# Reviewing a minibinder against a Zn-ribbon OB-fold protein

The target is a Zn-ribbon domain-containing OB-fold protein from Alphaproteobacteria, possibly one domain of it: MKHQVSLEYSLAKGWLAPWIEGLRQGKAIASHCKTCGGAQFPPLRLCPDCRTPSDGWVTLSGRAAIQWRTTGADGDFAVAKFEGAHGATVLRSAHLPPDAAHGRLRACPEGPPILQLEPEPDL

The starting design is an 87-residue minibinder: GKKVKVNFVQFKDKKTGDIHYIQVATLKDDDGKPRIIAANPPIVDGDSDDEIAAVSIEDGKYVNIETINGKKLKAKIDKNLIFTLVN

Backbone model:
Amino acid sequence: MKHQVSLEYSLAKGWLAPWIEGLRQGKAIASHCKTCGGAQFPPLRLCPDCRTPSDGWVTLSGRAAIQWRTTGADGDFAVAKFEGAHGATVLRSAHLPPDAAHGRLRACPEGPPILQLEPEPDL
Amino acid sequence: GKKVKVNFVQFKDKKTGDIHYIQVATLKDDDGKPRIIAANPPIVDGDSDDEIAAVSIEDGKYVNIETINGKKLKAKIDKNLIFTLVN
Repeated sequence: MKHQVSLEYSLAKGWLAPWIEGLRQGKAIASHCKTCGGAQFPPLRLCPDCRTPSDGWVTLSGRAAIQWRTTGADGDFAVAKFEGAHGATVLRSAHLPPDAAHGRLRACPEGPPILQLEPEPDL
Repeated sequence: GKKVKVNFVQFKDKKTGDIHYIQVATLKDDDGKPRIIAANPPIVDGDSDDEIAAVSIEDGKYVNIETINGKKLKAKIDKNLIFTLVN
């Protein structure tokens, strides 16, 4: 009963603030590890490989290769690898055609931030 | 073909009752063995000591988390795609 963790999304010194602002705009802001040279999306305070603290932010292209799709109780998801990112990311995929091979990070300008994909725009 | 599942894995600290969630994607490989193929921390914007600082997948079988205050928790997937904490 007293075990609830409640984190107020607002302000102050939130380390993830650049990432949240990026999600609002559809920018794939990732954490950078200068030791390994890689980027993590979603960002992490510590590099999962070497445990070195993140030394900053990089902006990825926002394009992702879709590796897998599924449907869960809370909606449709995809497992996708963002260009430049270490590892794969789980994102909501309700706006993707069923057979899309690629997508882009979809902007979330209002409400609680979410990770979601949209179709690639026309060239 | 392979079926992918997306679930939340709950890490509960027995001493404090603190709860951490990781969104995880899993599948069974061609041999019927479970594999973890992606793990995301939740979207939070805070400076809490028990926020997740690192997430890693070990051998496709374990998900490891480390909190900002250095707490390390591990979960293992079984052949039924069910997660159990490892101490």

The site includes a strand surface carrying target Trp68, Phe77, Val79 and Val90, a loop stretch with Arg45, Leu46 and Arg51, and a helix bearing Trp19. The binder's first three strands cover the strand surface, its fourth pairs with the loop backbone, and its Ile43 reaches the helix.

All structures and binding effects here are computed, not measured. Each variant is built on and compared with the reference, the best design up to that point. Substitutions always refer to the binder.

## Ile37Ser

Ile37, in the third strand, rests against target Trp68 and Val79. One would expect the Ile37Ser variant to bind far more weakly than the reference, and it is set aside. No reliable binding arrangement emerges. A small, polar serine probably cannot replace the hydrocarbon that covers these nonpolar residues.

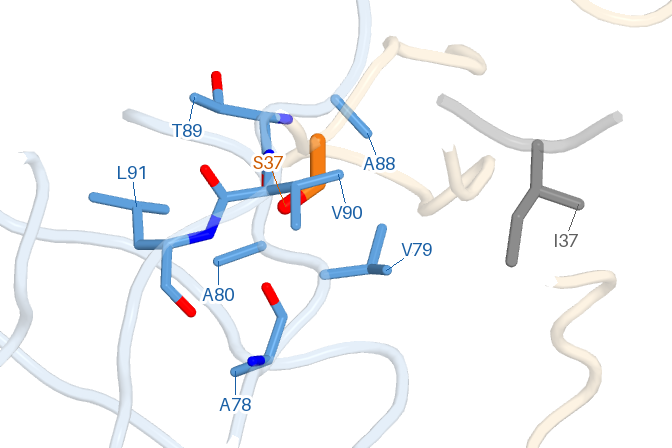
Ile37Ser overlaid on the reference pose near target Val79, Ala88 and Val90, with the old side chain gray, the new one orange and target residues blue. Here and below, any dashes link polar atoms that lie close in one sampled model; some don't hold up in repeat predictions, and the text doesn't count them.

## His20Phe

His20, in the second strand, makes no consistent contact with the target. With His20Phe, the reference is predicted to be outperformed, so the variant takes its place. Phe20 also stays clear of the target. Elsewhere, binder Gly46 gains a backbone hydrogen bond with target Lys13, while binder Val4 loses one to target Thr70. The benefit is presumably indirect, perhaps through the binder's own packing.

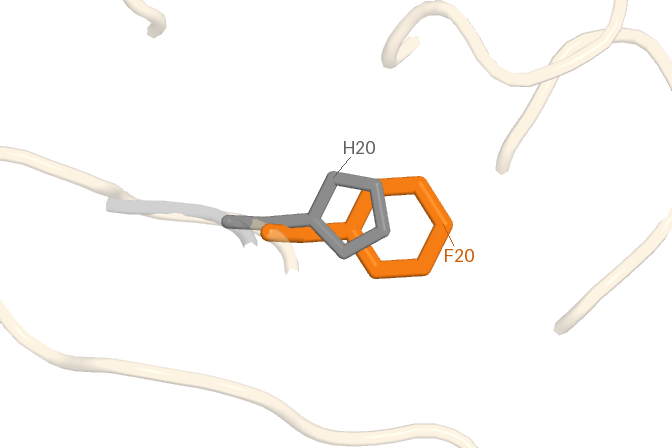
His20Phe, with no target residue near enough to be drawn.

## Phe20His + Pro42Ala

Phe20 lies off the interface, and loop residue Pro42 only grazes target Leu16. Placed in the reference, the pair shifts predicted binding very unfavorably and is dropped. Neither new residue holds a target contact, but the binder moves, and its Ile37, Asn40 and Pro41 lose their packing against target Val79, Val90 and Pro42, respectively. Undoing the helpful phenylalanine may contribute, though the two effects cannot be separated.

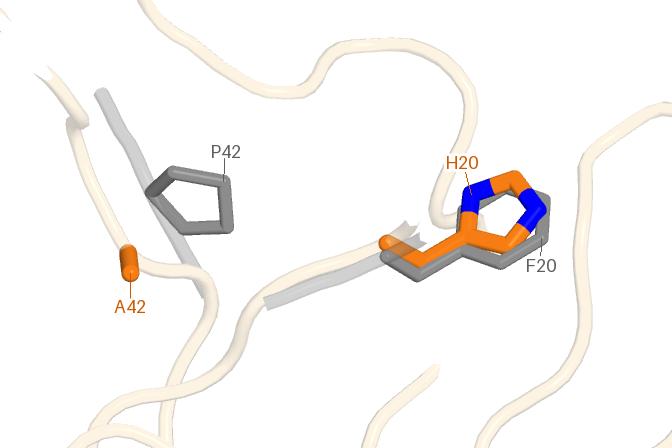
Phe20His + Pro42Ala, with the earlier binder overlaid on the new pose and no target residue in range.

## Ala54Lys

Ala54, in the fourth strand, sits against target Leu46. For Ala54Lys, the computed result is a large loss in binding, and alanine stays. The lysine reaches target Pro48 but brings its positive charge near target Arg51. Binder Ile43 and Asp45 also lose contacts. Extra length and charge repulsion are both plausible causes.

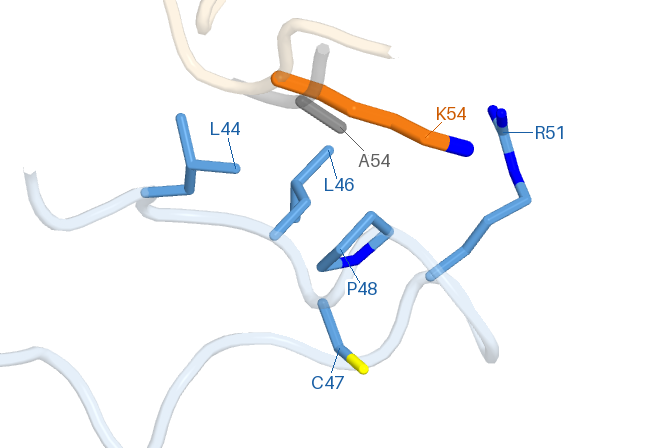
Ala54Lys beside target Leu46, Pro48 and Arg51.

## Ala38Asp + Glu66Ser

Ala38, in the third strand, meets target Ala88, and Glu66, in the fifth, forms a salt bridge with target Arg51. One would expect this variant to bind much more weakly, so the reference stands. The complex cannot be modelled with confidence. Putting a charge against a nonpolar spot and removing a salt bridge could each be responsible.

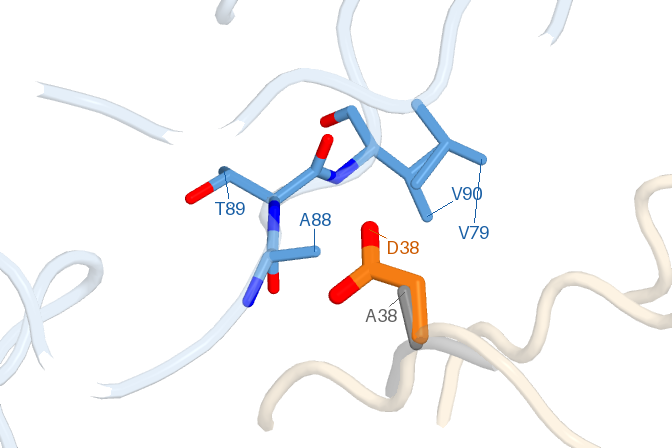
Ala38Asp overlaid on the reference pose near target Val79, Ala88 and Val90.

## Ala53Arg

Ala53, in the fourth strand, makes backbone-to-backbone hydrogen bonds with target Arg45 and Leu46 and leans on the leucine. Against Ala53Arg, the reference is predicted to remain by far the better binder. The variant has no dependable docked position. A long, positive side chain probably sits poorly beside the target's own arginine.

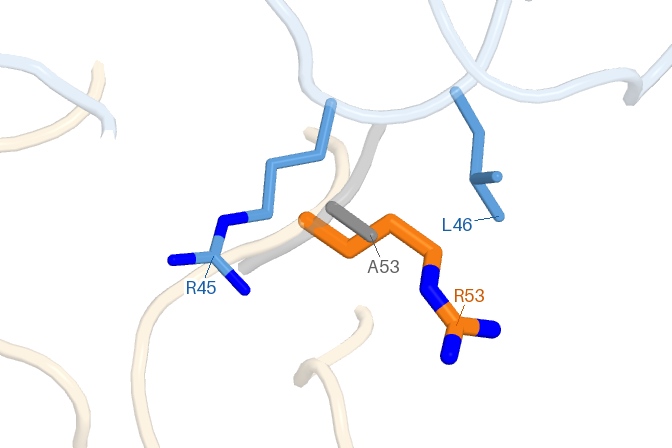
Ala53Arg next to target Arg45 and Leu46.

## Ile37Trp

Ile37 again starts out against target Trp68 and Val79. Ile37Trp shifts modelled binding sharply for the worse and is discarded. As with serine, no trustworthy placement is found. Nonpolar character alone seems insufficient: the position probably needs a particular size and shape, which the bulky indole lacks.

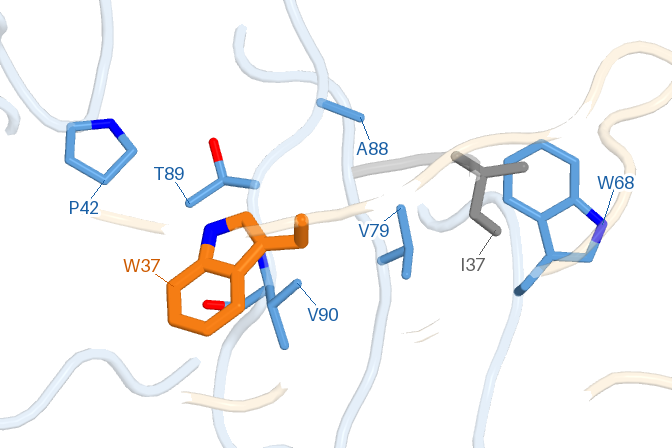
Ile37Trp overlaid on the reference pose near target Trp68, Val79 and Val90.

## Val4Leu + Pro42Ala + Val44Arg

Val4, in the first strand, contacts target Trp68 and Thr70. In the loop, Pro42 brushes target Leu16, and Val44 brushes Leu16 and Ile20. The computed result is a gain in binding, and all three substitutions enter the reference.

Leu4 keeps valine's contacts and adds target Arg69 and Val79, while Ala42 and Arg44 have no lasting partners on the target. Binder Lys2, Lys5 and Phe8 now meet target Trp68, Asp74 and Phe77, respectively, although binder Ala38, Pro41 and Ile43 each give up some packing. Leucine's longer reach may seat the first strand better, but its contribution is not isolated. Pro42Ala is evidently tolerable in this combination.

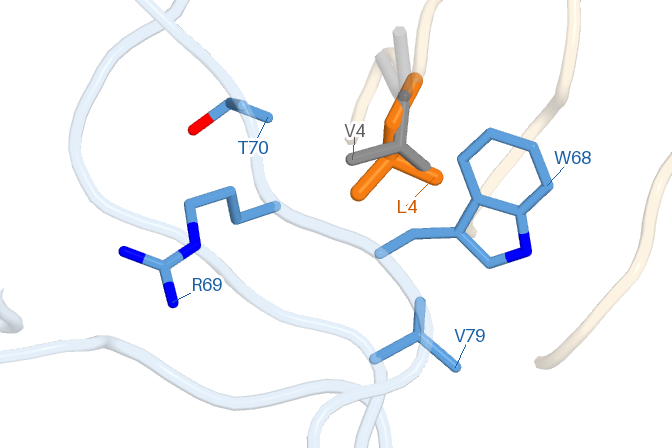
Val4Leu against target Trp68, Arg69, Thr70 and Val79.

## Asp49Asn + Glu51Asp

Both positions lie in a loop, where Asp49 has no regular target partner and Glu51 skims target Ser10. One would expect the variant to bind more tightly, and it becomes the reference.

Asn49 lightly touches target Leu16, and Asp51 lightly touches target Arg45. The clearer change is between them: binder Asp50 now nestles against target Leu16 and hydrogen-bonds to its backbone. Binder Ile43 trades target Leu115 for Ile20, and binder Lys72 no longer sits near the like charge of target Arg51. Removing one charge and shortening a side chain may let the loop settle more favorably.

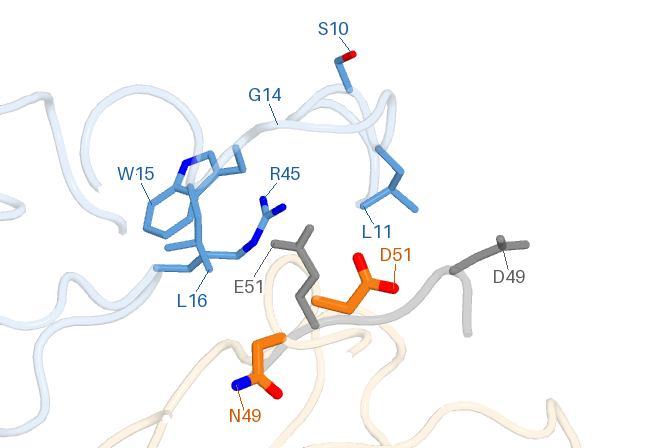
Asp49Asn + Glu51Asp near target Ser10, Leu16 and Arg45.

## Lys5Tyr + Asn40Leu

Lys5, in the first strand, forms a salt bridge with target Asp74. Asn40, in the third, fits against target Pro42, Thr89 and Val90 and hydrogen-bonds to the Val90 backbone. The reference is predicted to be much the better binder and is kept.

Tyr5 finds no stable contact. Leu40 still meets target Pro42 and Val90, but its side chain cannot hydrogen-bond, and binder Gln23 also loses its bond to that valine. New packing around target Leu46 apparently cannot offset these lost polar interactions.

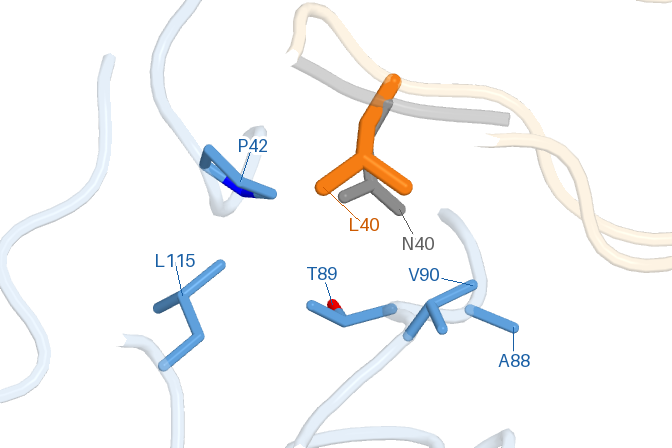
Asn40Leu beside target Pro42, Thr89 and Val90.

## Leu4Val + Ile43Phe + Asp or Asn at 49: Asn49Asp

Leu4 spans target Trp68, Arg69, Thr70, Ala78 and Val79. Ile43 lies against target Trp19, Ile20 and Pro113, and Asn49 just reaches target Leu16. Together, the substitutions shift predicted binding strongly downward and are not retained.

Val4 keeps only its packing with target Trp68, plus a backbone hydrogen bond to Thr70. Phe43 has the same partners as isoleucine, and Asp49 grazes target Ala12. The binder repositions and its Lys5 salt bridge breaks. A loosened first strand is one plausible cause.

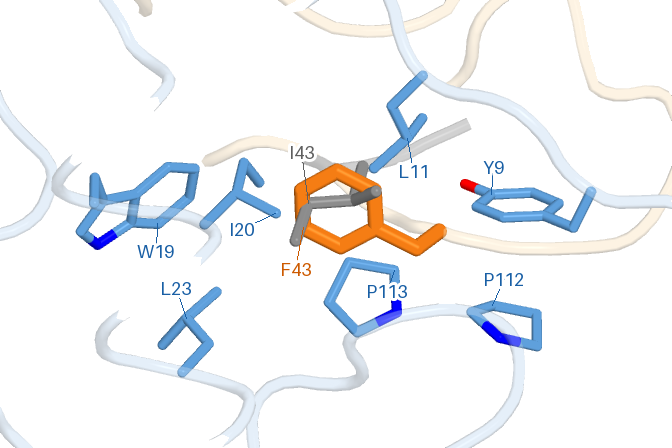
Ile43Phe among target Trp19, Ile20 and Pro113.

## Val6Leu + Asp50Glu + Ile68Met

Val6, in the first strand, contacts target Phe77 and Val90. Asp50 hydrogen-bonds to the backbone of target Gly14 and Leu16 and, through its own backbone, to target Arg45. Loop residue Ile68 rests on that arginine. The computed outcome is a large loss in binding, leaving the reference unchanged.

Leu6 and Met68 keep their partners, whereas Glu50 stays against target Gly14 and Leu16 without the hydrogen bonds. The binder also moves, losing its Lys5 salt bridge. Glutamate may be too long for the geometry that aspartate satisfies.

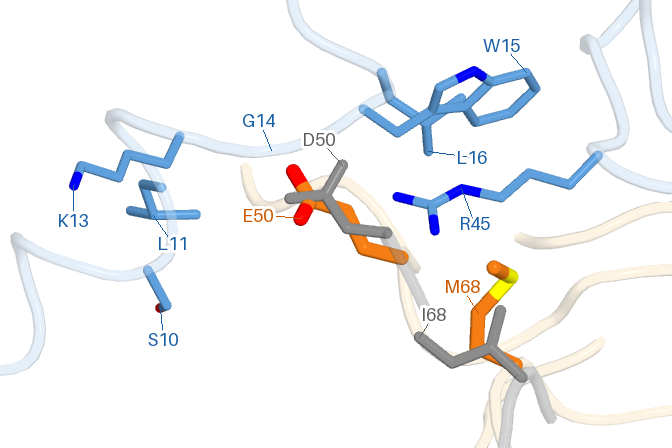
Asp50Glu + Ile68Met near target Gly14, Leu16 and Arg45.

## Leu4Val + Val55Ile

Leu4 covers the patch around target Trp68 and Val79, while Val55, in the fourth strand, touches target Leu44. One would expect far weaker binding from this variant, which is not carried forward. Ile55 preserves its contact, but Val4 retains only target Trp68. The shrunken footprint again points to leucine's reach, although a cost from the larger Ile55 cannot be excluded.

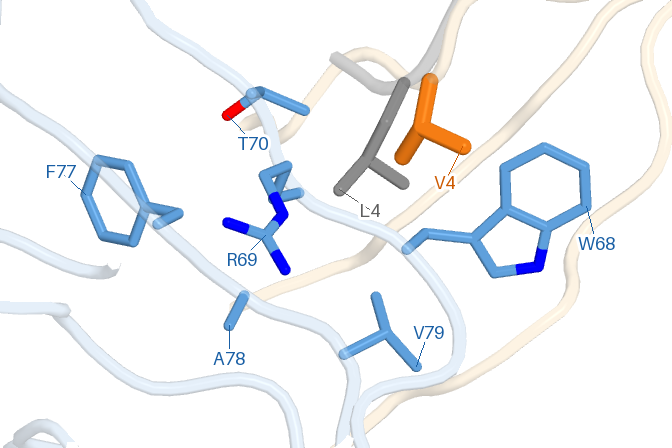
Leu4Val near target Trp68, Thr70 and Val79.

## Asn40Gln + Ile43Ala

Asn40 bonds to the target Val90 backbone, and Ile43 covers target Trp19, Ile20 and Pro113. The reference is predicted to remain the better binder. Gln40 keeps the hydrogen bond but loses target Thr89, and Ala43 no longer holds any target contact. The binder reorients, with its Gln23 and Ala25 losing interactions with target Val90. Uncovering the nonpolar patch at target Trp19 probably contributes, as may glutamine's extra length.

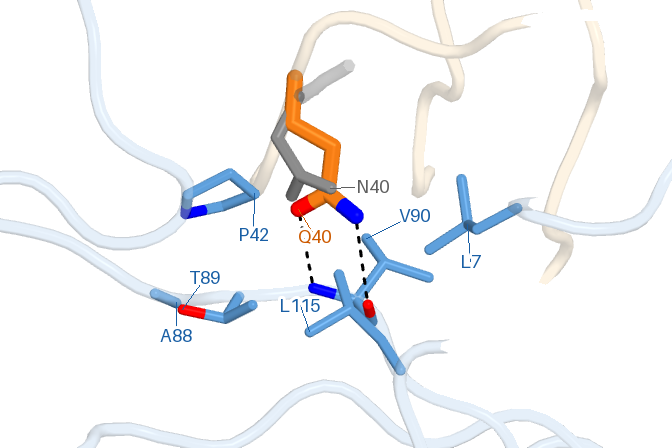
Asn40Gln beside target Pro42, Thr89 and Val90.

## Lys2Ile + Thr67Asn

Lys2, near the N-terminus, lies along target Trp68, while Thr67, in the fifth strand, has no consistent target contact. The pair shifts modelled binding unfavorably and is left out. Ile2 still meets the tryptophan and Asn67 stays uninvolved, so local contacts do not explain the result. Farther away, binder Asp50 loses its bond to target Leu16, and binder Lys72 again approaches target Arg51.

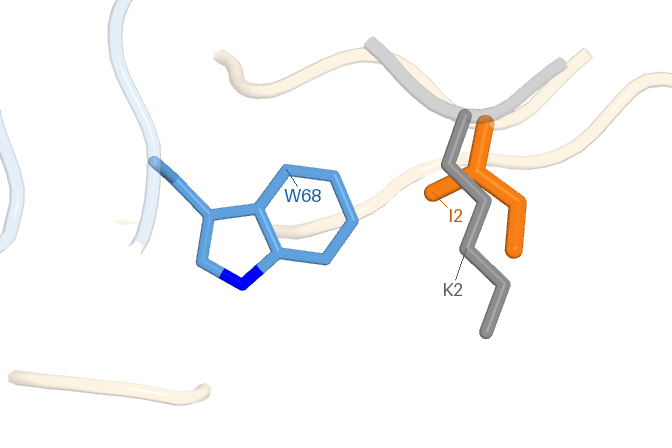
Lys2Ile next to target Trp68.

## Ile37Met + Ala54Gln + Ile68Leu

Ile37 now contacts target Trp68, Ala54 lightly touches target Leu46 and Arg51, and Ile68 lies against target Arg45. The computed result is a large loss in binding, so the reference holds. Met37 and Leu68 keep their partners, and Gln54 adds a hydrogen bond to the target Cys47 backbone. However, binder Lys2 and Lys5 let go of target Trp68 and Asp74. The reshaped side chains may disturb the overall fit more than the new bond helps.

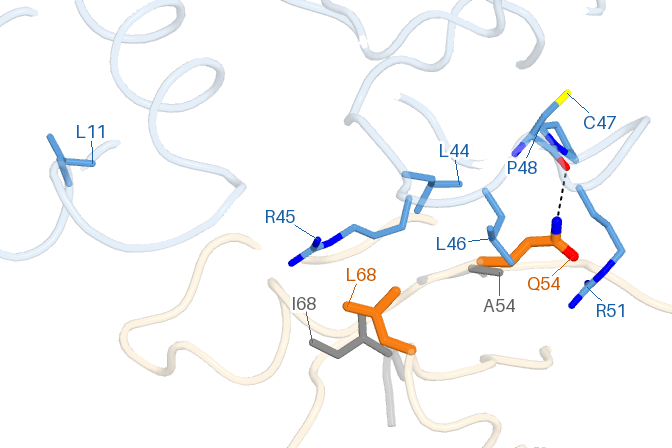
Ala54Gln + Ile68Leu near target Arg45, Leu46, Cys47 and Arg51.

## Leu4Gln + Ala53Arg

Leu4 reaches from target Trp68 to Val79, and Ala53 pairs with the backbone of target Arg45 and Leu46. One would expect the variant to bind much more weakly, and it is not adopted.

Gln4 gains hydrogen bonds with target Arg69 and Thr70 but loses Ala78 and Val79. Arg53 preserves the backbone pairing and lies against target Arg45. The binder is displaced, with its Lys2 and Lys5 detached. Since Ala53Arg alone was very costly in an earlier reference, glutamine cannot be singled out.

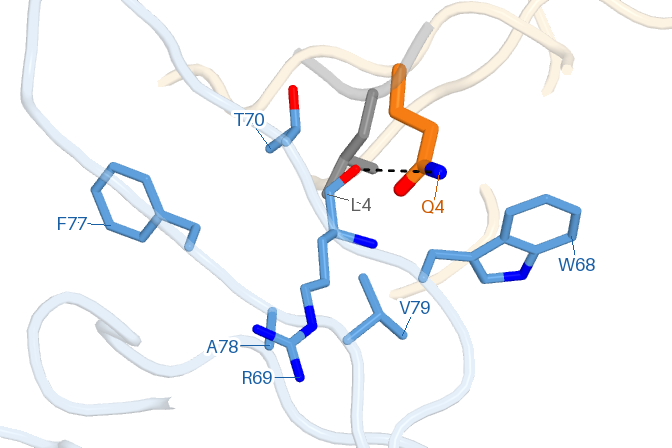
Leu4Gln near target Trp68, Arg69, Thr70 and Val79.

## The resulting design

The best design overall carries Val4Leu + His20Phe + Pro42Ala + Val44Arg + Asp49Asn + Glu51Asp. It is predicted to bind far better than the starting design, with a confidently modelled interface.

Its sequence is: GKKLKVNFVQFKDKKTGDIFYIQVATLKDDDGKPRIIAANPAIRDGDSNDDIAAVSIEDGKYVNIETINGKKLKAKIDKNLIFTLVN

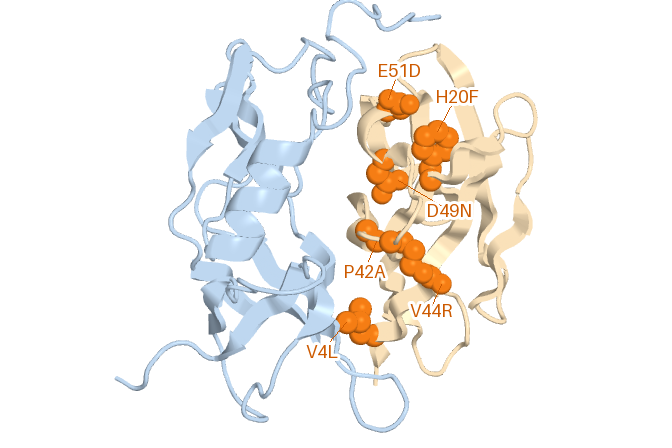
The final complex, with the target pale blue, the binder pale orange and side chains that differ from the start as orange spheres.

## What this target wants from a binder

The predictions favor medium-sized aliphatic side chains on the target's nonpolar patches: binder Leu4 and Ile37 at target Trp68, Val6 at Phe77 and Val90, and Ile43 at Trp19. Position 37 looks particularly selective, tolerating neither serine nor tryptophan.

They also favor well-placed polar groups, with binder Asn40 and Gln23 bonding to the target Val90 backbone, and Asp50 to the backbone of Gly14 and Leu16. Binder Lys5 and Glu66 complement target Asp74 and Arg51. Away from the direct contacts, Phe20 helps on its own, and Asn49 with Asp51 helps as a pair.

Binder positions 53 and 54 do best as alanines, with Ala53 pairing with the target loop's backbone. The predictions argue against long or positive side chains there, near target Arg45 and Arg51. Less directly, since the substitutions came in combinations, they argue against shortening Leu4 or Ile43 and against lengthening Asn40 or Asp50.